The target is the sulfurtransferase-like selenium metabolism protein YedF, from Bacillales.

Target sequence: MVIDYTLDLRGEPCPFPVIYSLETLKDMKKGEVLQVIADCPASFKNVPEEVVKHGYTLAKEPYKDGQDLYFFIQV

Starting nanobody (VHH), numbered sequentially along the chain: QVQLVESGGGLVQPGGSLRLSCAASGFTYDISRDNWVRQPPGKGLEWVSGINGDGNRKTYADSVEGRFTIIRDNDKKMVYLQMTSLKTEDTAVYYCARPELKKGGDGTFHEGQGTQVTVSS

Predicted structure:
Amino acid sequence: MVIDYTLDLRGEPCPFPVIYSLETLKDMKKGEVLQVIADCPASFKNVPEEVVKHGYTLAKEPYKDGQDLYFFIQV
Amino acid sequence: QVQLVESGGGLVQPGGSLRLSCAASGFTYDISRDNWVRQPPGKGLEWVSGINGDGNRKTYADSVEGRFTIIRDNDKKMVYLQMTSLKTEDTAVYYCARPELKKGGDGTFHEGQGTQVTVSS
């Protein structure tokens, strides 16, 4: 999988990881992959749910590495 | 060195206007979105507005839509928040924030130190 861009949102409180991810995805080209990194726990559920609701797909299943949450979203 | 510096805060009466500025330097990518975020007294952070790298896609929180305008000037490396019809509820420290997009690598988040806006009679 080729990651086109990375957005590191560690330190941001919920719901900002969702907000910043959705706003960034709207500016990306179809087919591009955004990696998002966050550390507020609710994001593990909320980011995938909201991006899928807005018509994006998960290029890879989200995972945790310690407190860090990793998401891969395709436009 | 990436840096964001806010200015333009102050004391203003309800119904008044104020223009916040954010000076951005050291960025290598223009595609990153800029955002205004605020923290009212005793409360958490609240997202206010965002603008894309080209400046042609602007978004606003419902509470400020129609009253605030975000502006990005890439030539001057400035982002502005033009605030009108200010309410006491708009009292907060305002921050500009740029979640940096990096191609294929680790992105970093950038945020200024904030500027105080007080709306009071």

All structures and binding effects described here were predicted by computation, not measured.

## Candidate 1: position 109

Changing F to V at position 109 was predicted to improve binding. The phenylalanine had rested against target E12 and Y20, while valine touched only E12. Elsewhere, binder R57 gained a hydrogen bond to the backbone of target K26, and binder L45 lost contact with target P13. These shifts offered no clear explanation for the gain. The edit was carried forward.

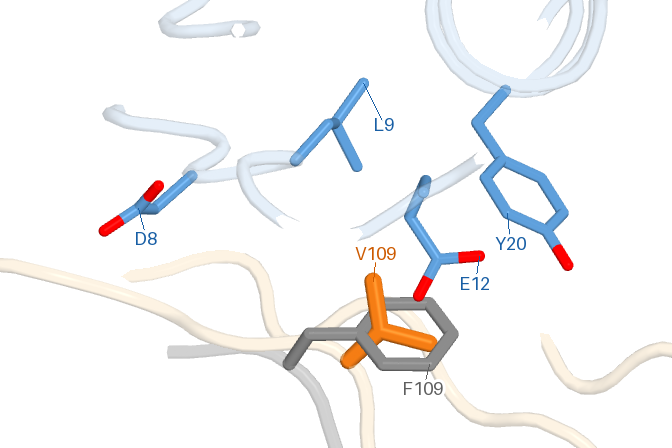
F to V at position 109, with the old side chain in gray, the new one in orange and target D8, L9, E12 and Y20 in blue. Only one of the repeated predictions is pictured each time, with dashes for its possible hydrogen bonds; the text follows the consensus of the predictions, so the two can differ.

## Candidate 2: positions 32 and 99

Two edits, S to Y at position 32 and P to E at position 99, were together predicted to be helpful. Position 32 made no lasting target contact in either form. Glutamate kept proline's contact with target Y20 and added a hydrogen bond to target T24. Binder R57 gained a salt bridge to target E23, though binder K102 lost its backbone hydrogen bond to target T6. Neither edit could be credited alone, and both were kept.

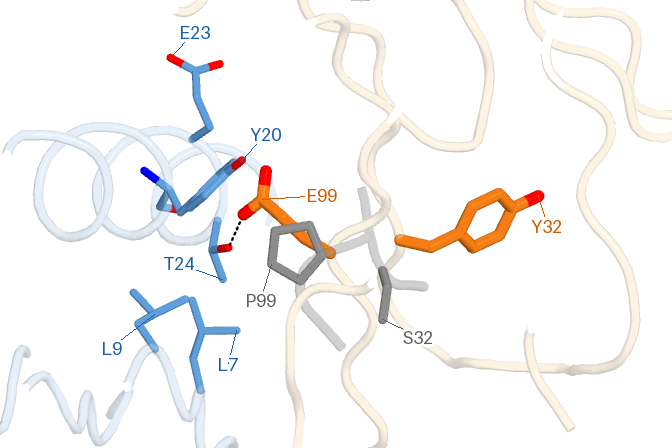
P to E at position 99 and S to Y at position 32, with target L7, Y20, E23 and T24.

## Candidate 3: positions 30 and 105

With D to E at position 30 and G to D at position 105, this candidate was expected to be a weaker binder than the best design so far. Before and after, these positions only grazed target Y5 and T6, respectively. Binder R57 lost its salt bridge to target E23. Extra negative charge near an acidic surface, or the loss of glycine's flexibility, may have contributed.

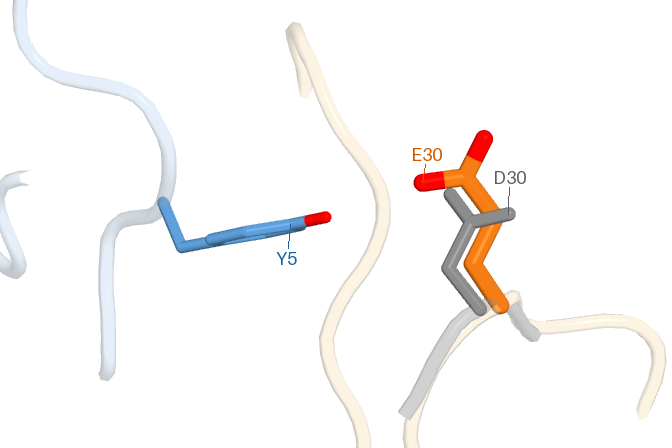
D to E at position 30, beside target Y5.

## Candidate 4: position 57

R to F at position 57 was predicted to be very damaging. Arginine had formed salt bridges with E23 and D27 on a target helix, plus a hydrogen bond to the E23 backbone. Phenylalanine kept only the contact with target K26. Removing a positive charge beside that lysine apparently could not make up for the lost polar bonds.

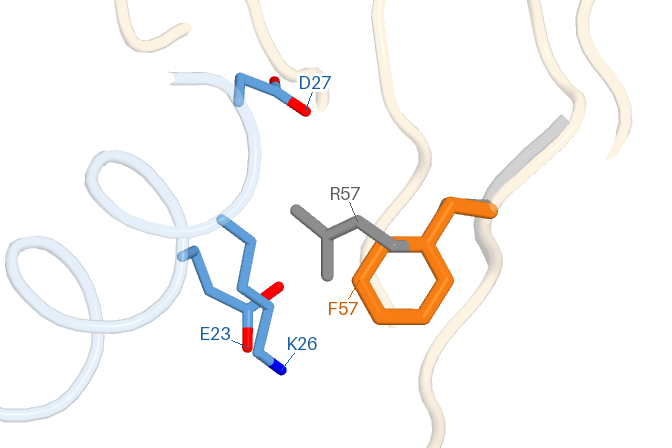
R to F at position 57, with target E23, K26 and D27.

## Candidate 5: position 31

The edit I to F at position 31 was predicted to be harmless, with no clear benefit. The ring retained isoleucine's contacts with target Y5 and D27 and also lay against T24 and M28. A broader footprint brought no evident advantage, and isoleucine stayed.

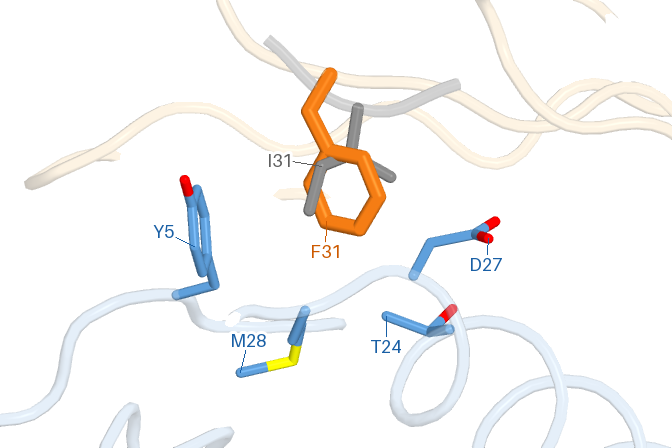
I to F at position 31, among target Y5, T24, D27 and M28.

## Candidate 6: position 33

R to Y at position 33 was predicted to be tolerated, leaving binding about the same. Tyrosine gave up arginine's salt bridges to target E23 and D27, but still leaned on E23 and formed a hydrogen bond with it. This suggested that the charge at position 33 was dispensable. The edit was not kept.

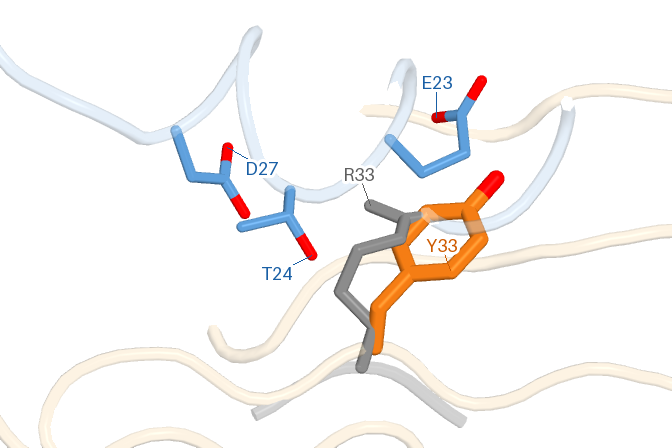
R to Y at position 33, with target E23, T24 and D27.

## Candidate 7: position 101

After L to Q at position 101, the nanobody was predicted to bind much more weakly. Leucine had nestled against target Y5, L7 and T24. Glutamine held on to Y5 and made a hydrogen bond to the target's T6 backbone, but lost L7 and T24. A polar amide was probably a poor match for this largely hydrophobic patch.

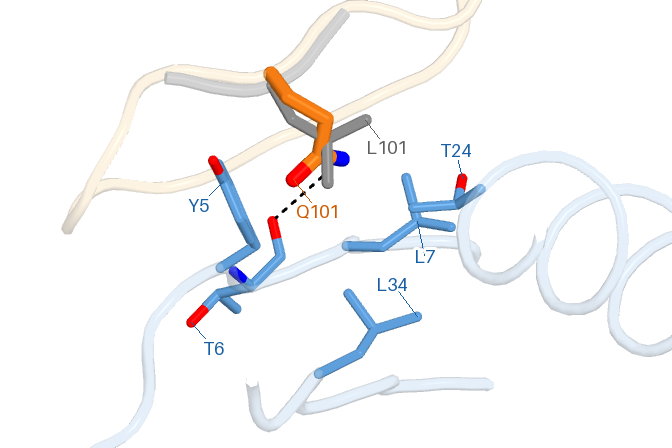
L to Q at position 101, with target Y5, T6, L7, T24 and L34.

## Candidate 8: positions 30 and 57

Combining D to W at position 30 with R to D at position 57 was predicted to impair binding severely. Tryptophan made fuller contact with target Y5, but binder D57 lost arginine's bonds to target E23 and D27 and brought a negative charge toward them. Position 57 was a plausible cause, although the pairing left each edit's share uncertain.

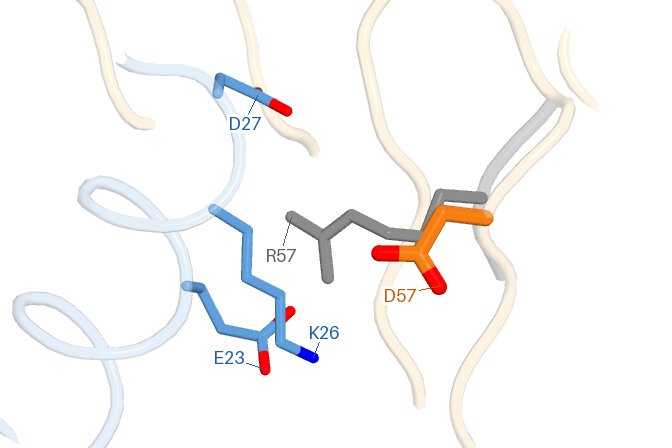
R to D at position 57, near target E23, K26 and D27.

## Candidate 9: position 57

R to Y at position 57 was predicted to be very harmful. Tyrosine touched target K26 and formed a hydrogen bond with it, but the salt bridges to target E23 and D27 were gone. As with phenylalanine, a neutral ring seemed a poor substitute for arginine.

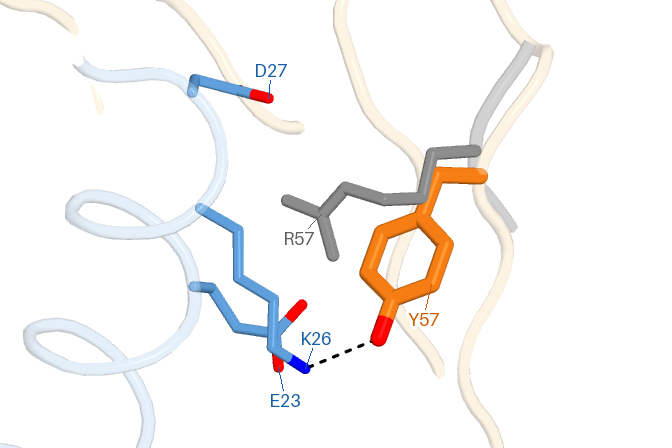
R to Y at position 57, with target E23, K26 and D27.

## Candidate 10: position 35

The candidate carrying N to L at position 35 was expected to be a much weaker binder. Asparagine had only brushed target Y20, whereas leucine pressed against it, and binder E99 gained contact with target L7. The contacts did not explain the loss. One possibility is that this site needs a small, polar side chain.

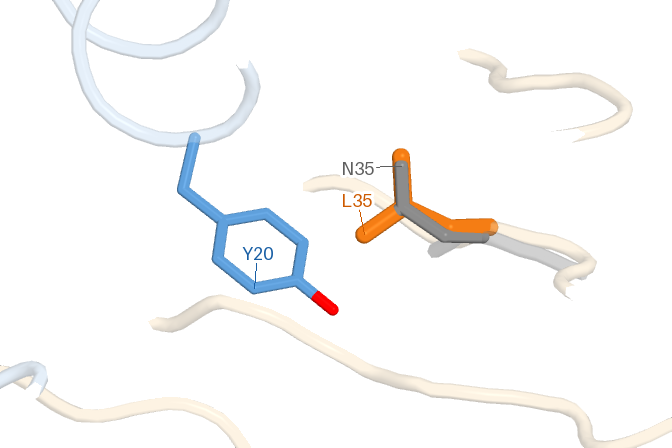
N to L at position 35, next to target Y20.

## Candidate 11: position 30

D to T at position 30 was predicted to impair binding. Both side chains made only glancing contact with target Y5, and no other contacts changed, so the interface gave no reason for the result.

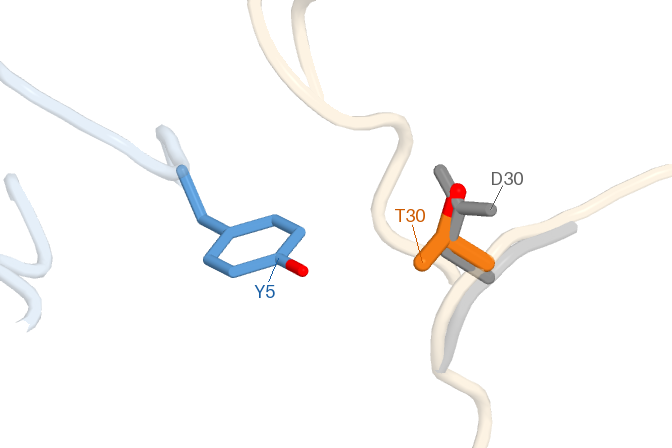
D to T at position 30, beside target Y5.

## Candidate 12: positions 57 and 105

Together, R to D at position 57 and G to R at position 105 were predicted to be tolerated, with little net change. Aspartate lost arginine's salt bridges and sat near the like charge of target E23, but formed its own salt bridge with target K26, absent in candidate 8. Position 105 still hardly reached target T6. The new bridge may have compensated, as may the positive charge of binder R105 near an acidic surface. Neither edit was adopted.

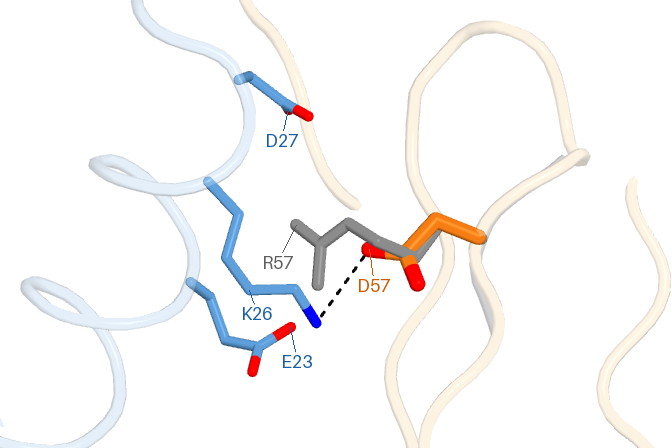
R to D at position 57, with target E23, K26 and D27.

## Candidate 13: positions 57 and 108

With R to Y at position 57 and T to Y at position 108, the design was predicted to bind more weakly. Position 57 again lost its salt bridges and simply rested on target K26. Position 108 traded a hydrogen bond to the backbone of target D8 for packing against that residue. The penalty was smaller than in candidate 9, suggesting that binder Y108 softened it.

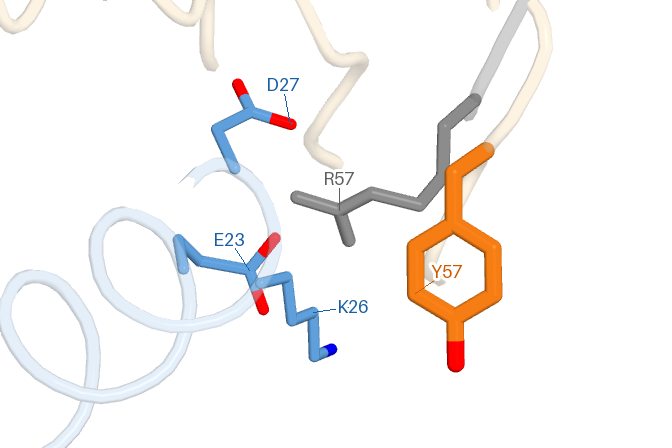
R to Y at position 57, near target E23, K26 and D27.

## Candidate 14: positions 33 and 107

Pairing R to F at position 33 with G to P at position 107 was predicted to be highly damaging. Phenylalanine stayed against target E23 without arginine's salt bridges. Binder G107 had made backbone hydrogen bonds with T6 and D8 on a target strand, and proline lost both, merely touching T6. The backbone bond between binder G104 and target D4 also disappeared. Proline has no backbone NH and restricts the chain's shape, so it probably disrupted this pairing.

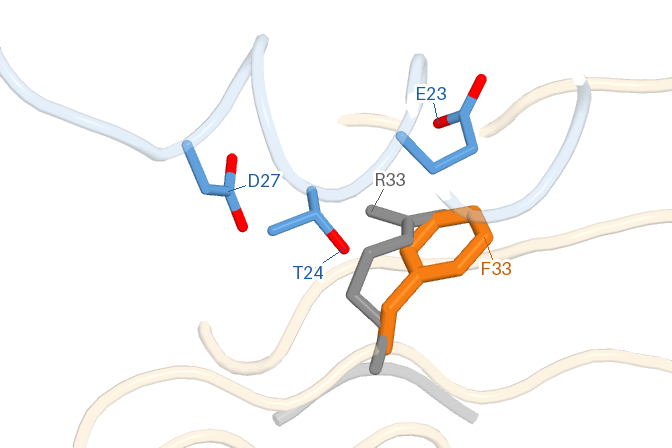
R to F at position 33, with target E23, T24 and D27.

## Candidate 15: positions 33 and 99

Pairing R to F at position 33 with E to L at position 99 was predicted to be advantageous. Phenylalanine again kept contact with target E23 while giving up the salt bridges. Leucine lost glutamate's hydrogen bond to target T24 but reached target L7 as well as Y20. A nonpolar side chain plausibly suited those neighbors better than a carboxylate, although neither edit was tested alone. Both entered the best design so far.

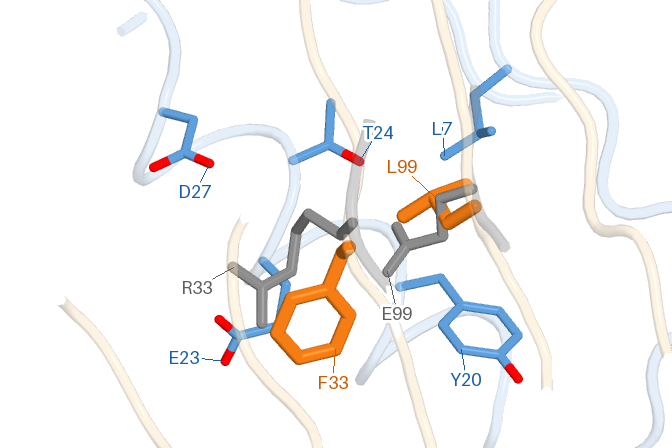
E to L at position 99 and R to F at position 33, with target L7, Y20, E23, T24 and D27.

## Candidate 16: positions 99 and 105

L to Y at position 99 and G to S at position 105 were jointly predicted to leave binding about the same. Tyrosine preserved the contacts with target L7 and Y20, reached T24 and added hydrogen bonds to Y20 and T24. Serine, like glycine, only skimmed target T6. The new bonds may have merely repaid the cost of burying a hydroxyl group. Neither edit was kept.

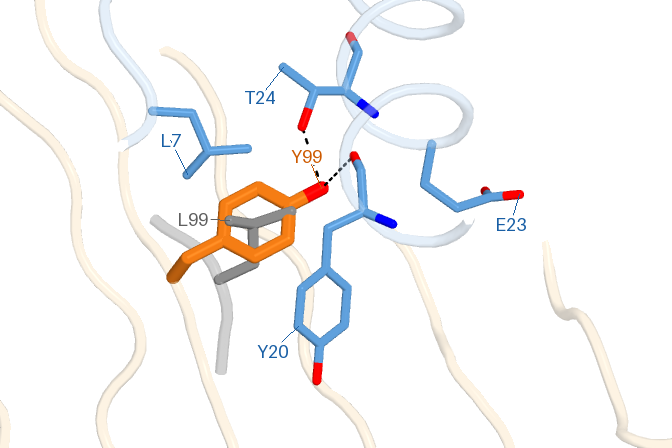
L to Y at position 99, among target L7, Y20, E23 and T24.

## Candidate 17: position 101

With L to F at position 101, the nanobody was predicted to bind more tightly. Phenylalanine met the same target residues as leucine (Y5, L7 and T24) and perhaps filled the space between them better. Binder F33 gained contacts with target T24 and D27, and binder N35 formed a hydrogen bond to target E23, while binder D30 and I31 lost some contacts. The edit was carried forward.

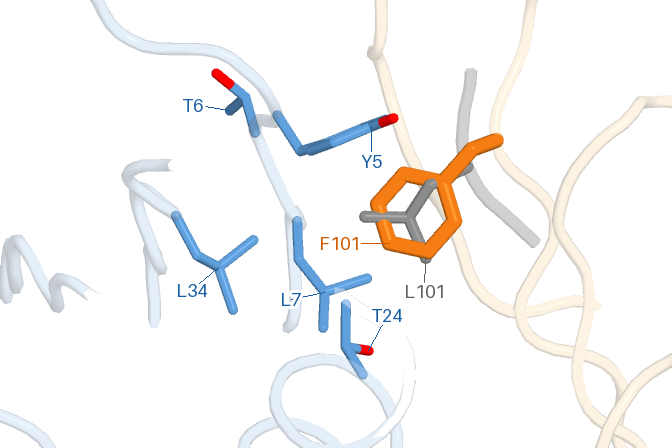
L to F at position 101, with target Y5, T6, L7, T24 and L34.

## Candidate 18: positions 31 and 35

The combination of I to W at position 31 and N to Y at position 35 was predicted to be very harmful. Tryptophan extended beyond target Y5 to T24, D27 and M28, while tyrosine exchanged asparagine's hydrogen bond to target E23 for one to Y20. Binder G107 lost its backbone bond to target D8, and binder V109 lost contact with target E12. The two bulky rings may have shifted the binder, and candidate 10 had already suggested that position 35 was sensitive.

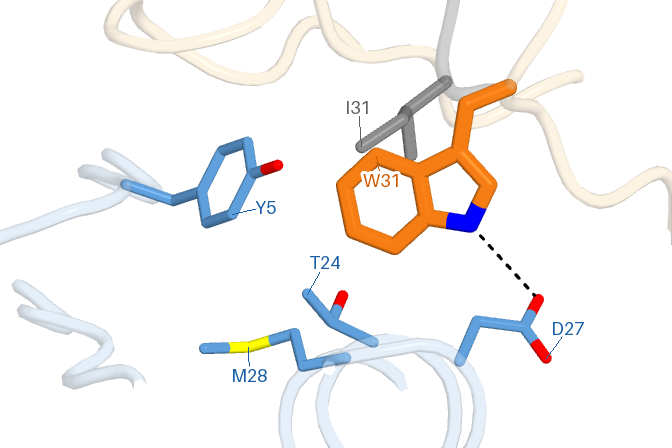
I to W at position 31, with target Y5, T24, D27 and M28.

## The final design

Candidate 17 was the best overall and was expected to be a much stronger binder than the start, with a confidently modelled interface. It carried S to Y at position 32, R to F at position 33, P to L at position 99, L to F at position 101 and F to V at position 109.

Final sequence: QVQLVESGGGLVQPGGSLRLSCAASGFTYDIYFDNWVRQPPGKGLEWVSGINGDGNRKTYADSVEGRFTIIRDNDKKMVYLQMTSLKTEDTAVYYCARLEFKKGGDGTVHEGQGTQVTVSS

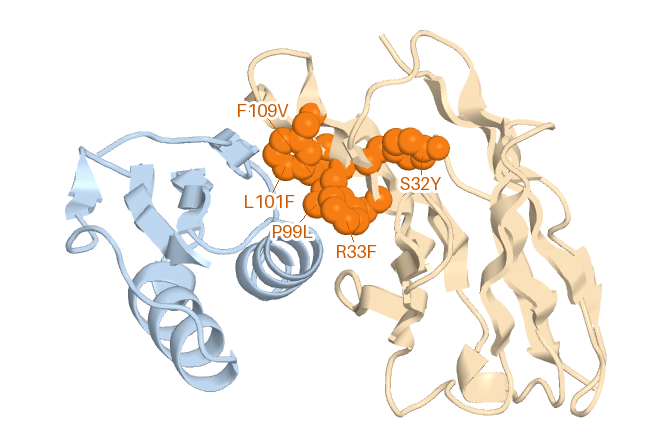
The final complex, with the target in pale blue, the binder in pale orange and side chains that differ from the start as orange spheres.

## What YedF wants from a binder

The predictions favored hydrophobic side chains over target Y5, L7, Y20 and T24: phenylalanine at binder position 101, and leucine or tyrosine at 99. Position 33 accepted an aromatic ring, and valine was preferred to phenylalanine at 109. Binder V37, L45 and W47 covered target F16 but were never varied.

Among the polar contacts, the predictions favored arginine at 57 facing the target's acidic helix, asparagine at 35, and a glycine at 107 whose backbone could pair with target T6 and D8. Aspartate at 57 was tolerated only alongside arginine at 105.

They argued against glutamine at 101, aromatic rings at 57, larger residues at 35, replacing binder D30 and, probably, proline at 107. Extra contacts alone did not reliably improve predicted binding.